Shaping a minibinder for a UpxY family antiterminator

We start with a 76-residue minibinder that lays two helices and an early loop against its target, a UpxY family transcription antiterminator from Calditrichota. Every structure and binding outcome here is a computer prediction, with no assay behind it.

Here is the target: MEKWYVLYTRPRHEKKVRDGLIEKNIEVFLPLLTKTLVYKNRKKKSEVPLFNSYLFARFDYKNRFTILETHGVIKLVNFKGVPGVVPEWQIESLRKMLENPESLMLESYFKQGDLVEVVQGPFKGMRGTVVNRKGETRLLITIDGIMQTVSVEIDADNVEAVKQEMPA

And here is the starting binder: QKIKFSVDNIAELSSAQQELYNFMNVAKEFGLLDKLKLPKDFELKGGGKDDEEMEKLFEGLMPQMEEIFDEMQKQQ

Backbone model:
């Protein structure tokens, strides 16, 4: 059964690893942000990883050595002693955050609160937890394997609680 | 060597600092962090260093990091 795993790569090899895995017919997700860089009197847009040295790949665990043999892959990331599995809803929510990234923030690990779903507005269909910080309401996704949290600003009126278990 | 690399807020780190932070945590997991020789007063913290200075440090560490990556791959 195929699941989403987290890969740690050599620094600045994220795109090479993505391309190498695609050549092996492995589904991959490298979350990228477009940043405007100012370099010697010019502006240049660049796509940089949201999570430096990490990306996600979907495969059956028994085939992990094909992934590990790919140039630039260092390890399959563990969480609490076992390979860290990223739920499908987190992958989908990250994709939606990247479609509307204006308020997106990378944050230190934070894992509190009950799961909610956004039911209206630009982030409709996203899931995560909600916190209030600096006068803003934010929707958070925490990726346990990399010990990092990503957030976007939302309207608190646009969320509803989610049932305890989510579909696989 | 004494290494303080616990970070209160990763979002305040530059890209090079984040790369080094991630590397050091993985190297610690492999038991290889002691092979990385950092400046005596080195500390990862947000808000203190510009990207150019940190980029130069990161580039200077790359040969050590490459040796450690090779060792990590042998353990797999």
């Amino acid at each position: 059964m195929e699941k989403w795993y987290v890969l740690y790569t050599r620094p600045r090899h994220e795109k090479k690893v993505r391309d190498g895995l695609i050549e092996k017919n492995i589904e991959v997700f490298l979350p990228l942000l477009t940043k405007t860089l100012v370099y010697k009197n010019r502006k240049k847009k660049s796509e940089v990883p949201l999570f430096n040295s990490y990306l996600f790949a979907r495969f059956d665990y028994k085939n992990r050595f094909t992934i590990l043999e790919t140039h630039g892959v260092i390890k399959l990331v563990n969480f609490k002693g076992v390979p860290g599995v990223v739920p499908e809803w987190q992958i989908e929510s990250l994709r939606k955050m990247l479609e509307n990234p204006e308020s997106l923030m990378l944050e230190s690990y934070f894992k509190q609160g009950d799961l909610v779903e956004v039911v209206q507005g630009p982030f409709k269909g996203m899931r995560g937890t909600v916190v209030n910080r600096k006068g803003e309401t934010r929707l958070l996704i925490t990726i346990d394997g990399i010990m990092q949290t990503v957030s976007v600003e939302i309207d608190a009126d646009n969320v509803e609680a989610v049932k305890q278990e989510m579909p696989a | 060597q004494k290494i303080k690399f616990s970070v209160d807020n990763i979002a305040e780190l530059s890209s090079a600092q984040q790369e080094l932070y991630n590397f050091m945590n993985v190297a610690k997991e492999f038991g290889l962090l002691d092979k990385l020789k950092l400046p005596k007063d080195f500390e990862l913290k947000g808000g203190g260093k510009d990207d150019e200075e940190m980029e130069k440090l990161f580039e200077g560490l790359m040969p050590q990091m490459e040796e450690i990556f090779d060792e990590m791959q042998k353990q797999q």

The binder's first helix runs past the target's Asn52, Tyr54, Tyr8 and Lys75. Its second helix covers the target's Arg10, Pro11, Arg12 and Ile74, meeting the arginines with acidic side chains. The early loop reaches the target's Glu107, Ser108 and Gln148. We mutate only the binder and compare each candidate with the best design so far, which we call the reference.

We begin with glutamate 29 to tryptophan together with glutamine 73 to arginine, and the predicted association is strongly disfavored relative to the reference. In the first helix, Trp29 trades a salt bridge with the target's Lys75 for contact with its Asn78 and Phe79. In the second, Arg73 keeps a hydrogen bond to the backbone of the target's Val73 but loses one to its Arg10, which also parts from the binder's Asp70. The lost charge pairs may be the cost, though we cannot divide it between the mutations.

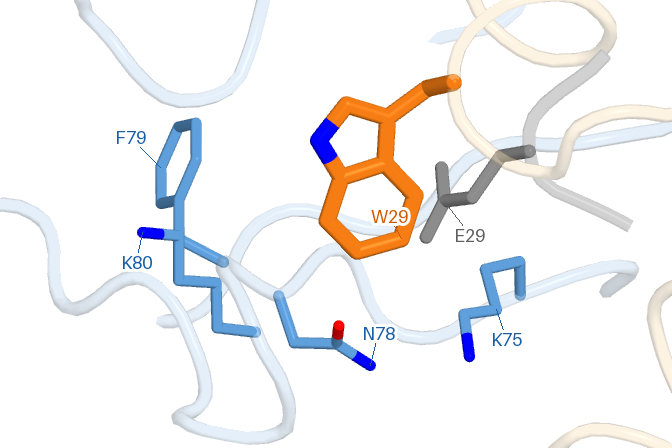
Glutamate 29 to tryptophan, with the old side chain in gray, the new one in orange and the target's Lys75, Asn78, Phe79 and Lys80 in blue. These views use one predicted model apiece and draw its polar contacts as dashes; the description keeps to bonds found in a majority of the models.

With glutamate 55 to histidine, in the second helix, affinity is estimated to be lower than that of the reference. Glu55 forms a salt bridge with the target's Arg12, which the histidine only grazes, and the binder's Glu19 loses its bridge to that arginine too. A mostly neutral ring seems a poor substitute for an acid here.

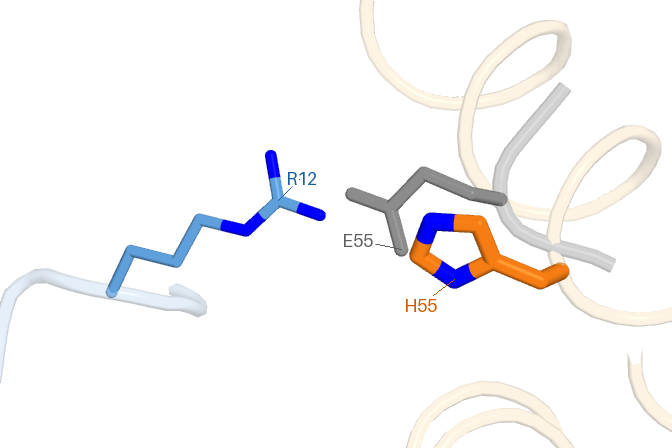
Glutamate 55 to histidine, beside the target's Arg12.

Phenylalanine 23 to tyrosine, in the first helix, is worth a look because it is predicted to impair binding. Phe23 just brushes the target's Tyr8, whereas the tyrosine gains a hydrogen bond to it involving the backbone. That gain does not explain the result, though the larger ring may fit less comfortably.

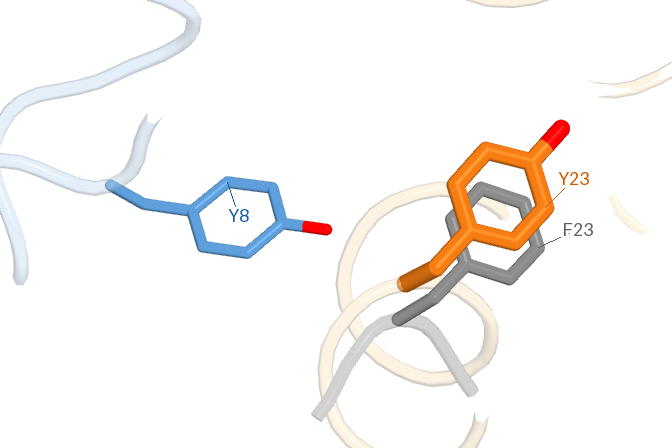
Phenylalanine 23 to tyrosine, with the target's Tyr8.

In the aspartate 8 to glutamate candidate, modelled recognition of the target is about equal to that of the reference. Either residue in this loop makes a backbone hydrogen bond with the target's Ser108, so side chain length plausibly matters little. We keep the aspartate.

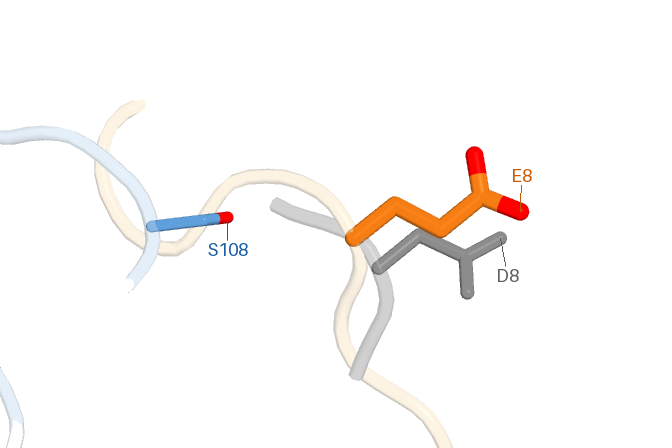
Aspartate 8 to glutamate, near the target's Ser108.

For the binder carrying isoleucine 10 to valine and asparagine 22 to glycine, the computed association is less favorable than the reference's. The shorter Val10 in the loop nearly loses touch with the target's Gln148. Gly22 gives up a hydrogen bond to the backbone of the target's Asn52 and contact with its Tyr54, leaving only a brush with Tyr8. Glycine also tends to loosen a helix, but either mutation could be responsible.

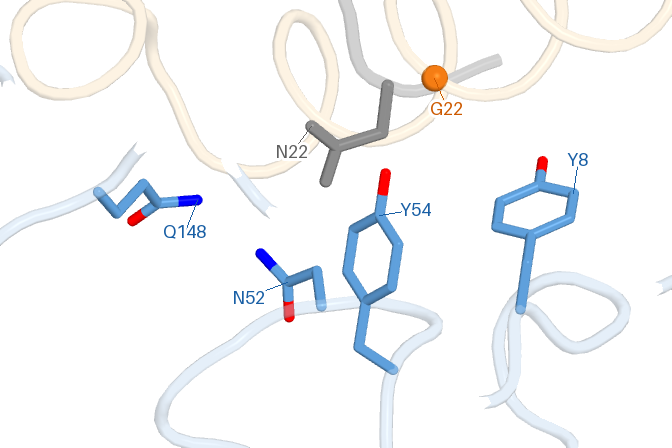
Asparagine 22 to glycine, among the target's Tyr8, Asn52, Tyr54 and Gln148.

Changing phenylalanine 23 to tryptophan puts estimated affinity far below that of the reference. Trp23 makes a backbone hydrogen bond with the target's Tyr8 and leans on its Pro11. Elsewhere, the binder's Ile10, Asn22 and Gln76 lose their holds on the target's Gln148, Tyr54 and Ile74, respectively. Taken with the tyrosine, this suggests that extra bulk here disturbs the wider fit.

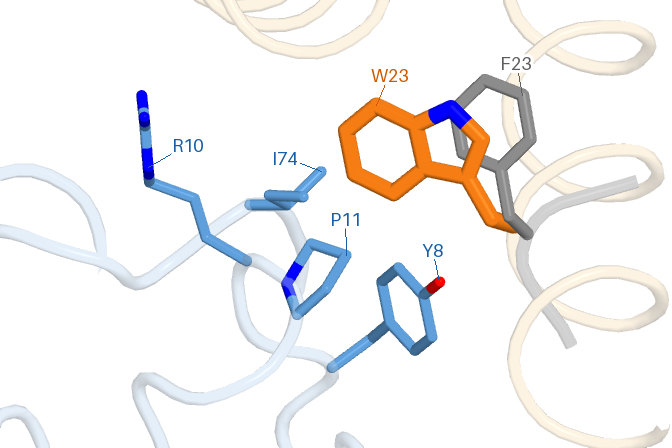
Phenylalanine 23 to tryptophan, with the target's Tyr8, Arg10, Pro11 and Ile74.

Glutamate 29 to tyrosine deserves attention because it is expected to impair binding severely. The acid that pairs with the target's Lys75 is gone, and this candidate cannot be placed reliably on the target, so we have no new contacts to read. Both candidates with an aromatic ring here fare much worse, which points to the salt bridge as important.

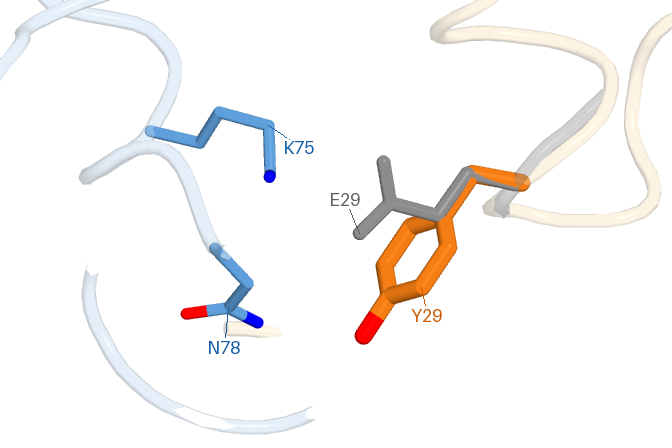
Glutamate 29 to tyrosine, laid onto the earlier design's pose beside the target's Lys75 and Asn78.

With phenylalanine 58 to methionine, predicted recognition is poorer than in the reference. From the second helix, Phe58 rests against the target's Pro11 and Arg12, while methionine hardly reaches Arg12. Losing close contact with that arginine is a likely cost.

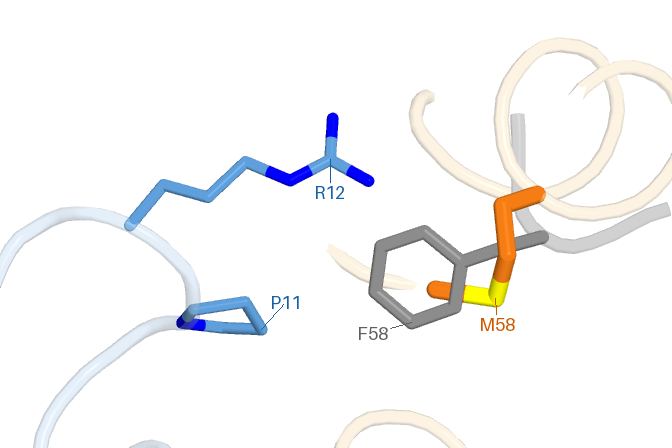
Phenylalanine 58 to methionine, facing the target's Pro11 and Arg12.

For phenylalanine 69 to methionine combined with glutamine 73 to lysine, the modelled association is favored over the reference. Met69 covers the same target residues as the ring does: Arg10, Pro11 and Ile74. Lys73 drops the hydrogen bond to the target's Arg10, keeps the one to its Val73 backbone, adds one to its Leu68 backbone and lies along Ile74. The binder's Asn22 also gains a hydrogen bond to the target's Gln148. Flexible side chains may settle better into this patch, though neither mutation can claim the credit alone. Both go forward in the new reference.

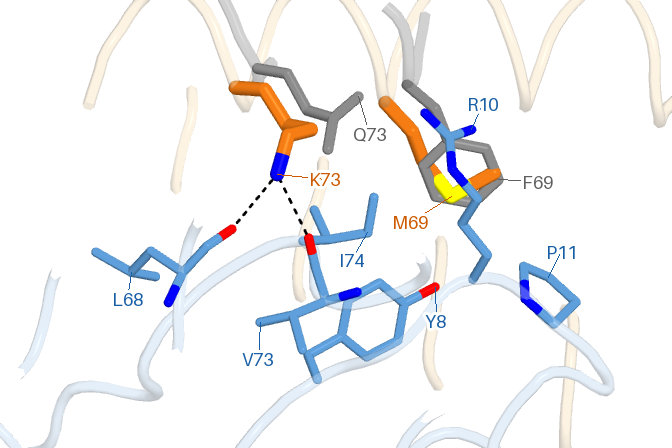
Phenylalanine 69 to methionine and glutamine 73 to lysine, with the target's Tyr8, Arg10, Pro11, Leu68, Val73 and Ile74.

The methionine 65 to tryptophan candidate has a lower estimated affinity than this reference. Met65, in the second helix, makes only slight contact with the target's Pro11, and the tryptophan sits firmly against it. Rings often pair well with proline, so the contacts leave this outcome unexplained.

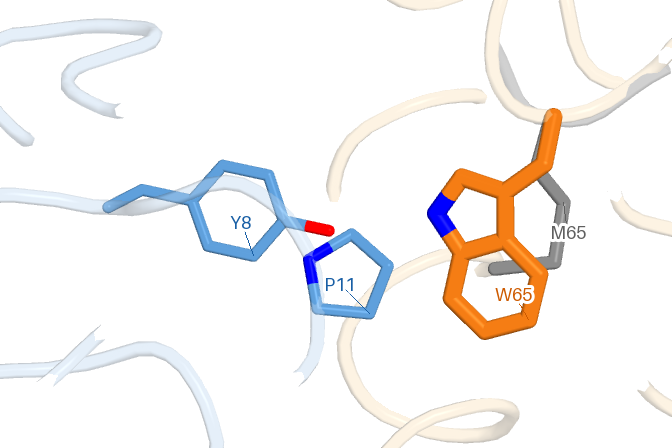
Methionine 65 to tryptophan, near the target's Tyr8 and Pro11.

Lysine 73 to methionine is instructive because it hardly moves predicted binding. Methionine cannot make the lysine's hydrogen bonds to the backbone of the target's Leu68 and Val73, yet it still lies against Ile74. Those bonds therefore appear dispensable when the nonpolar contact remains. Lysine stays in the reference.

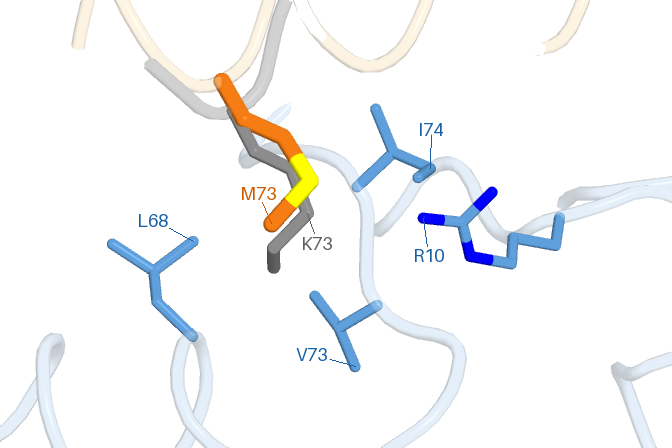
Lysine 73 to methionine, with the target's Arg10, Leu68, Val73 and Ile74.

With glutamate 59 to glutamine, computed recognition roughly matches the reference. Glu59, in the second helix, pairs with the target's Arg12 in the starting design but has no lasting contact in the current one, and glutamine only skims that arginine. The binder's Ile10 loses a backbone hydrogen bond with the target's Ser108, at no evident cost. This charge seems optional, and we leave it as it is.

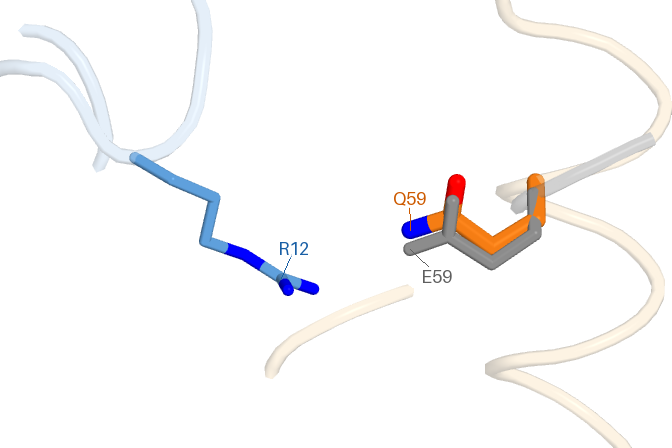
Glutamate 59 to glutamine, near the target's Arg12.

For the binder carrying phenylalanine 58 to arginine, the predicted association is on par with the reference. Arg58 gives up the target's Pro11 and brings a positive charge close to its Arg12, but still lies against that residue. Arginines can stack their flat ends despite their charge. Since methionine loses most of this contact and fares worse, covering Arg12 may matter more than being aromatic. We retain Phe58.

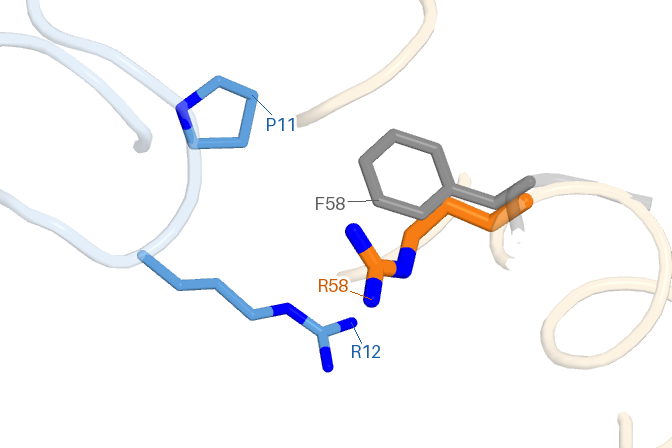
Phenylalanine 58 to arginine, facing the target's Pro11 and Arg12.

With glutamate 19 to histidine, in the first helix, estimated affinity is far lower than the reference's. In the current design, Glu19 sits against the target's Pro11 and Asn52 and hydrogen bonds to its Ser53, close to the like charge of its Glu14. Histidine yields no dependable arrangement of the complex. Its ring may be too bulky, or the site may need an acid despite that neighbor.

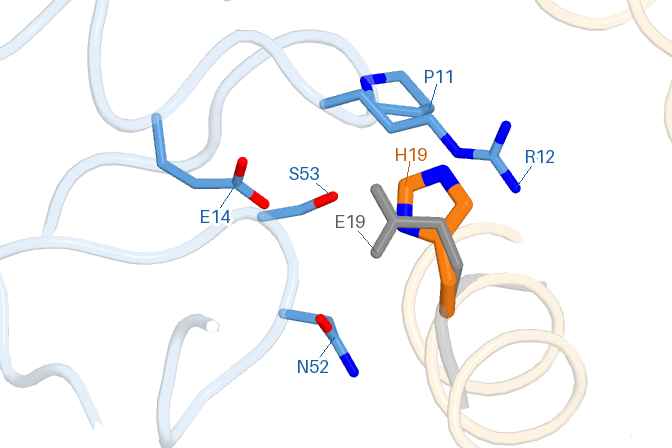
Glutamate 19 to histidine, laid onto the earlier design's pose among the target's Pro11, Arg12, Glu14, Asn52 and Ser53.

Alanine 11 to glycine merits a look because it is predicted to improve binding. In the reference, Ala11 makes only glancing contact with the target's Leu106, while Gly11 forms a hydrogen bond with it, backbone to backbone. Removing the methyl group probably lets the binder's loop bend closer to this target strand. Gly11 joins the reference.

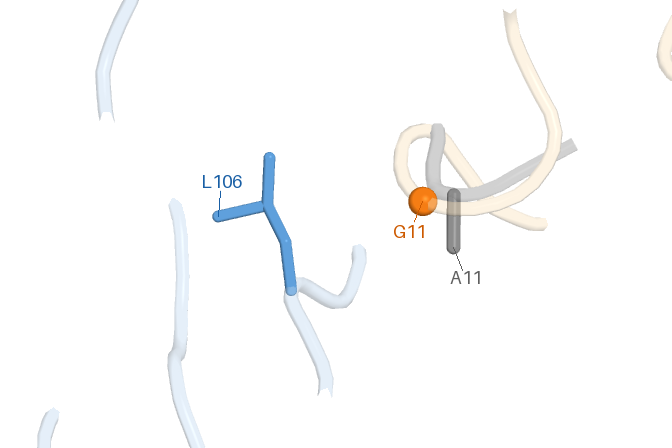
Alanine 11 to glycine, beside the target's Leu106.

In the glutamate 19 to valine candidate, modelled recognition is much poorer than in the reference. Valine keeps none of the glutamate's contacts with the target's Pro11, Asn52 and Ser53, and the binder shifts. Its loop loses backbone hydrogen bonds with the target's Ser108, and its Ile10 leaves the target's Gln148. Since a small nonpolar residue fares badly, as histidine does, the acid seems to help position the whole binder.

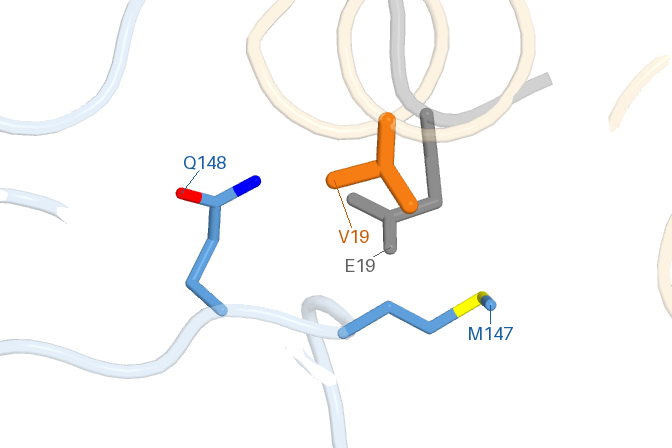
Glutamate 19 to valine, with the old binder laid onto the new pose and the target's Met147 and Gln148 drawn.

For glutamate 19 to aspartate, the computed association is favored over the reference. Asp19 stays against the target's Pro11 and Asn52, still near Glu14, but replaces the hydrogen bond to Ser53 with one to Asn52 and adds a salt bridge to Arg12. Around the target's Asn52, the binder's Ser15 gains a hydrogen bond and its Gln18 trades one for close packing, while the binder's Met62 leaves Pro11. The shorter acid appears to put its charge in a better place, and we keep it.

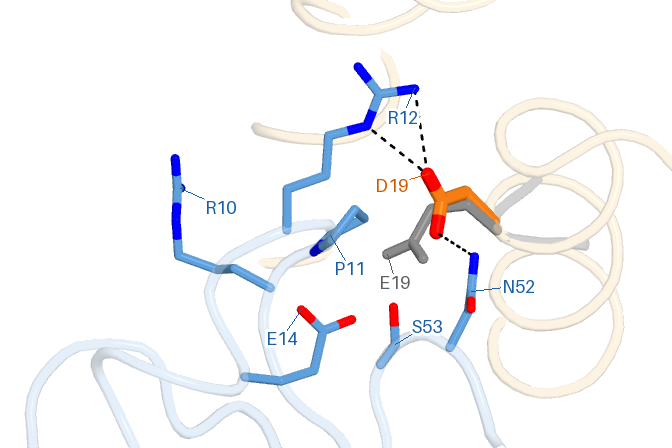
Glutamate 19 to aspartate, among the target's Arg10, Pro11, Arg12, Glu14, Asn52 and Ser53.

That gives us the best design overall, carrying Gly11, Asp19, Met69 and Lys73. Its interface is modelled with confidence, and it is predicted to bind far better than the starting design.

Its sequence is: QKIKFSVDNIGELSSAQQDLYNFMNVAKEFGLLDKLKLPKDFELKGGGKDDEEMEKLFEGLMPQMEEIMDEMKKQQ

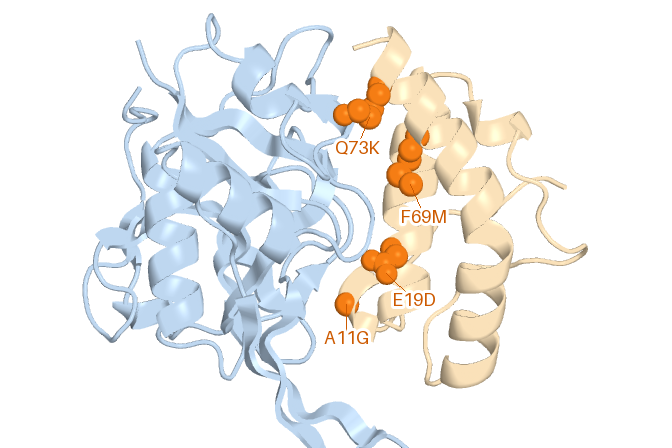
The whole final complex, with the target in pale blue, the binder in pale orange and the side chains that differ from the start as orange spheres.

So what does this target want? The predictions favor acids facing its basic residues: aspartate at binder position 19 and glutamate at 55 for Arg12, and glutamate at 29 for Lys75. The binder's Glu66 also pairs with the target's Arg10, though we never test it. They favor glycine at binder position 11, letting the backbone meet the target's Leu106, and keeping Ile10 and Asn22, which we change only as a pair.

Along the second helix, they favor phenylalanine or arginine at binder position 58 to cover the target's Arg12, and methionine at 69 together with lysine or methionine at 73 against its Ile74. Binder positions 8 and 59 tolerate conservative swaps. What the predictions advise against is removing the acid at 19, 29 or 55, using methionine at 58, and placing bulkier rings at 23 or 65, even where those rings add contacts.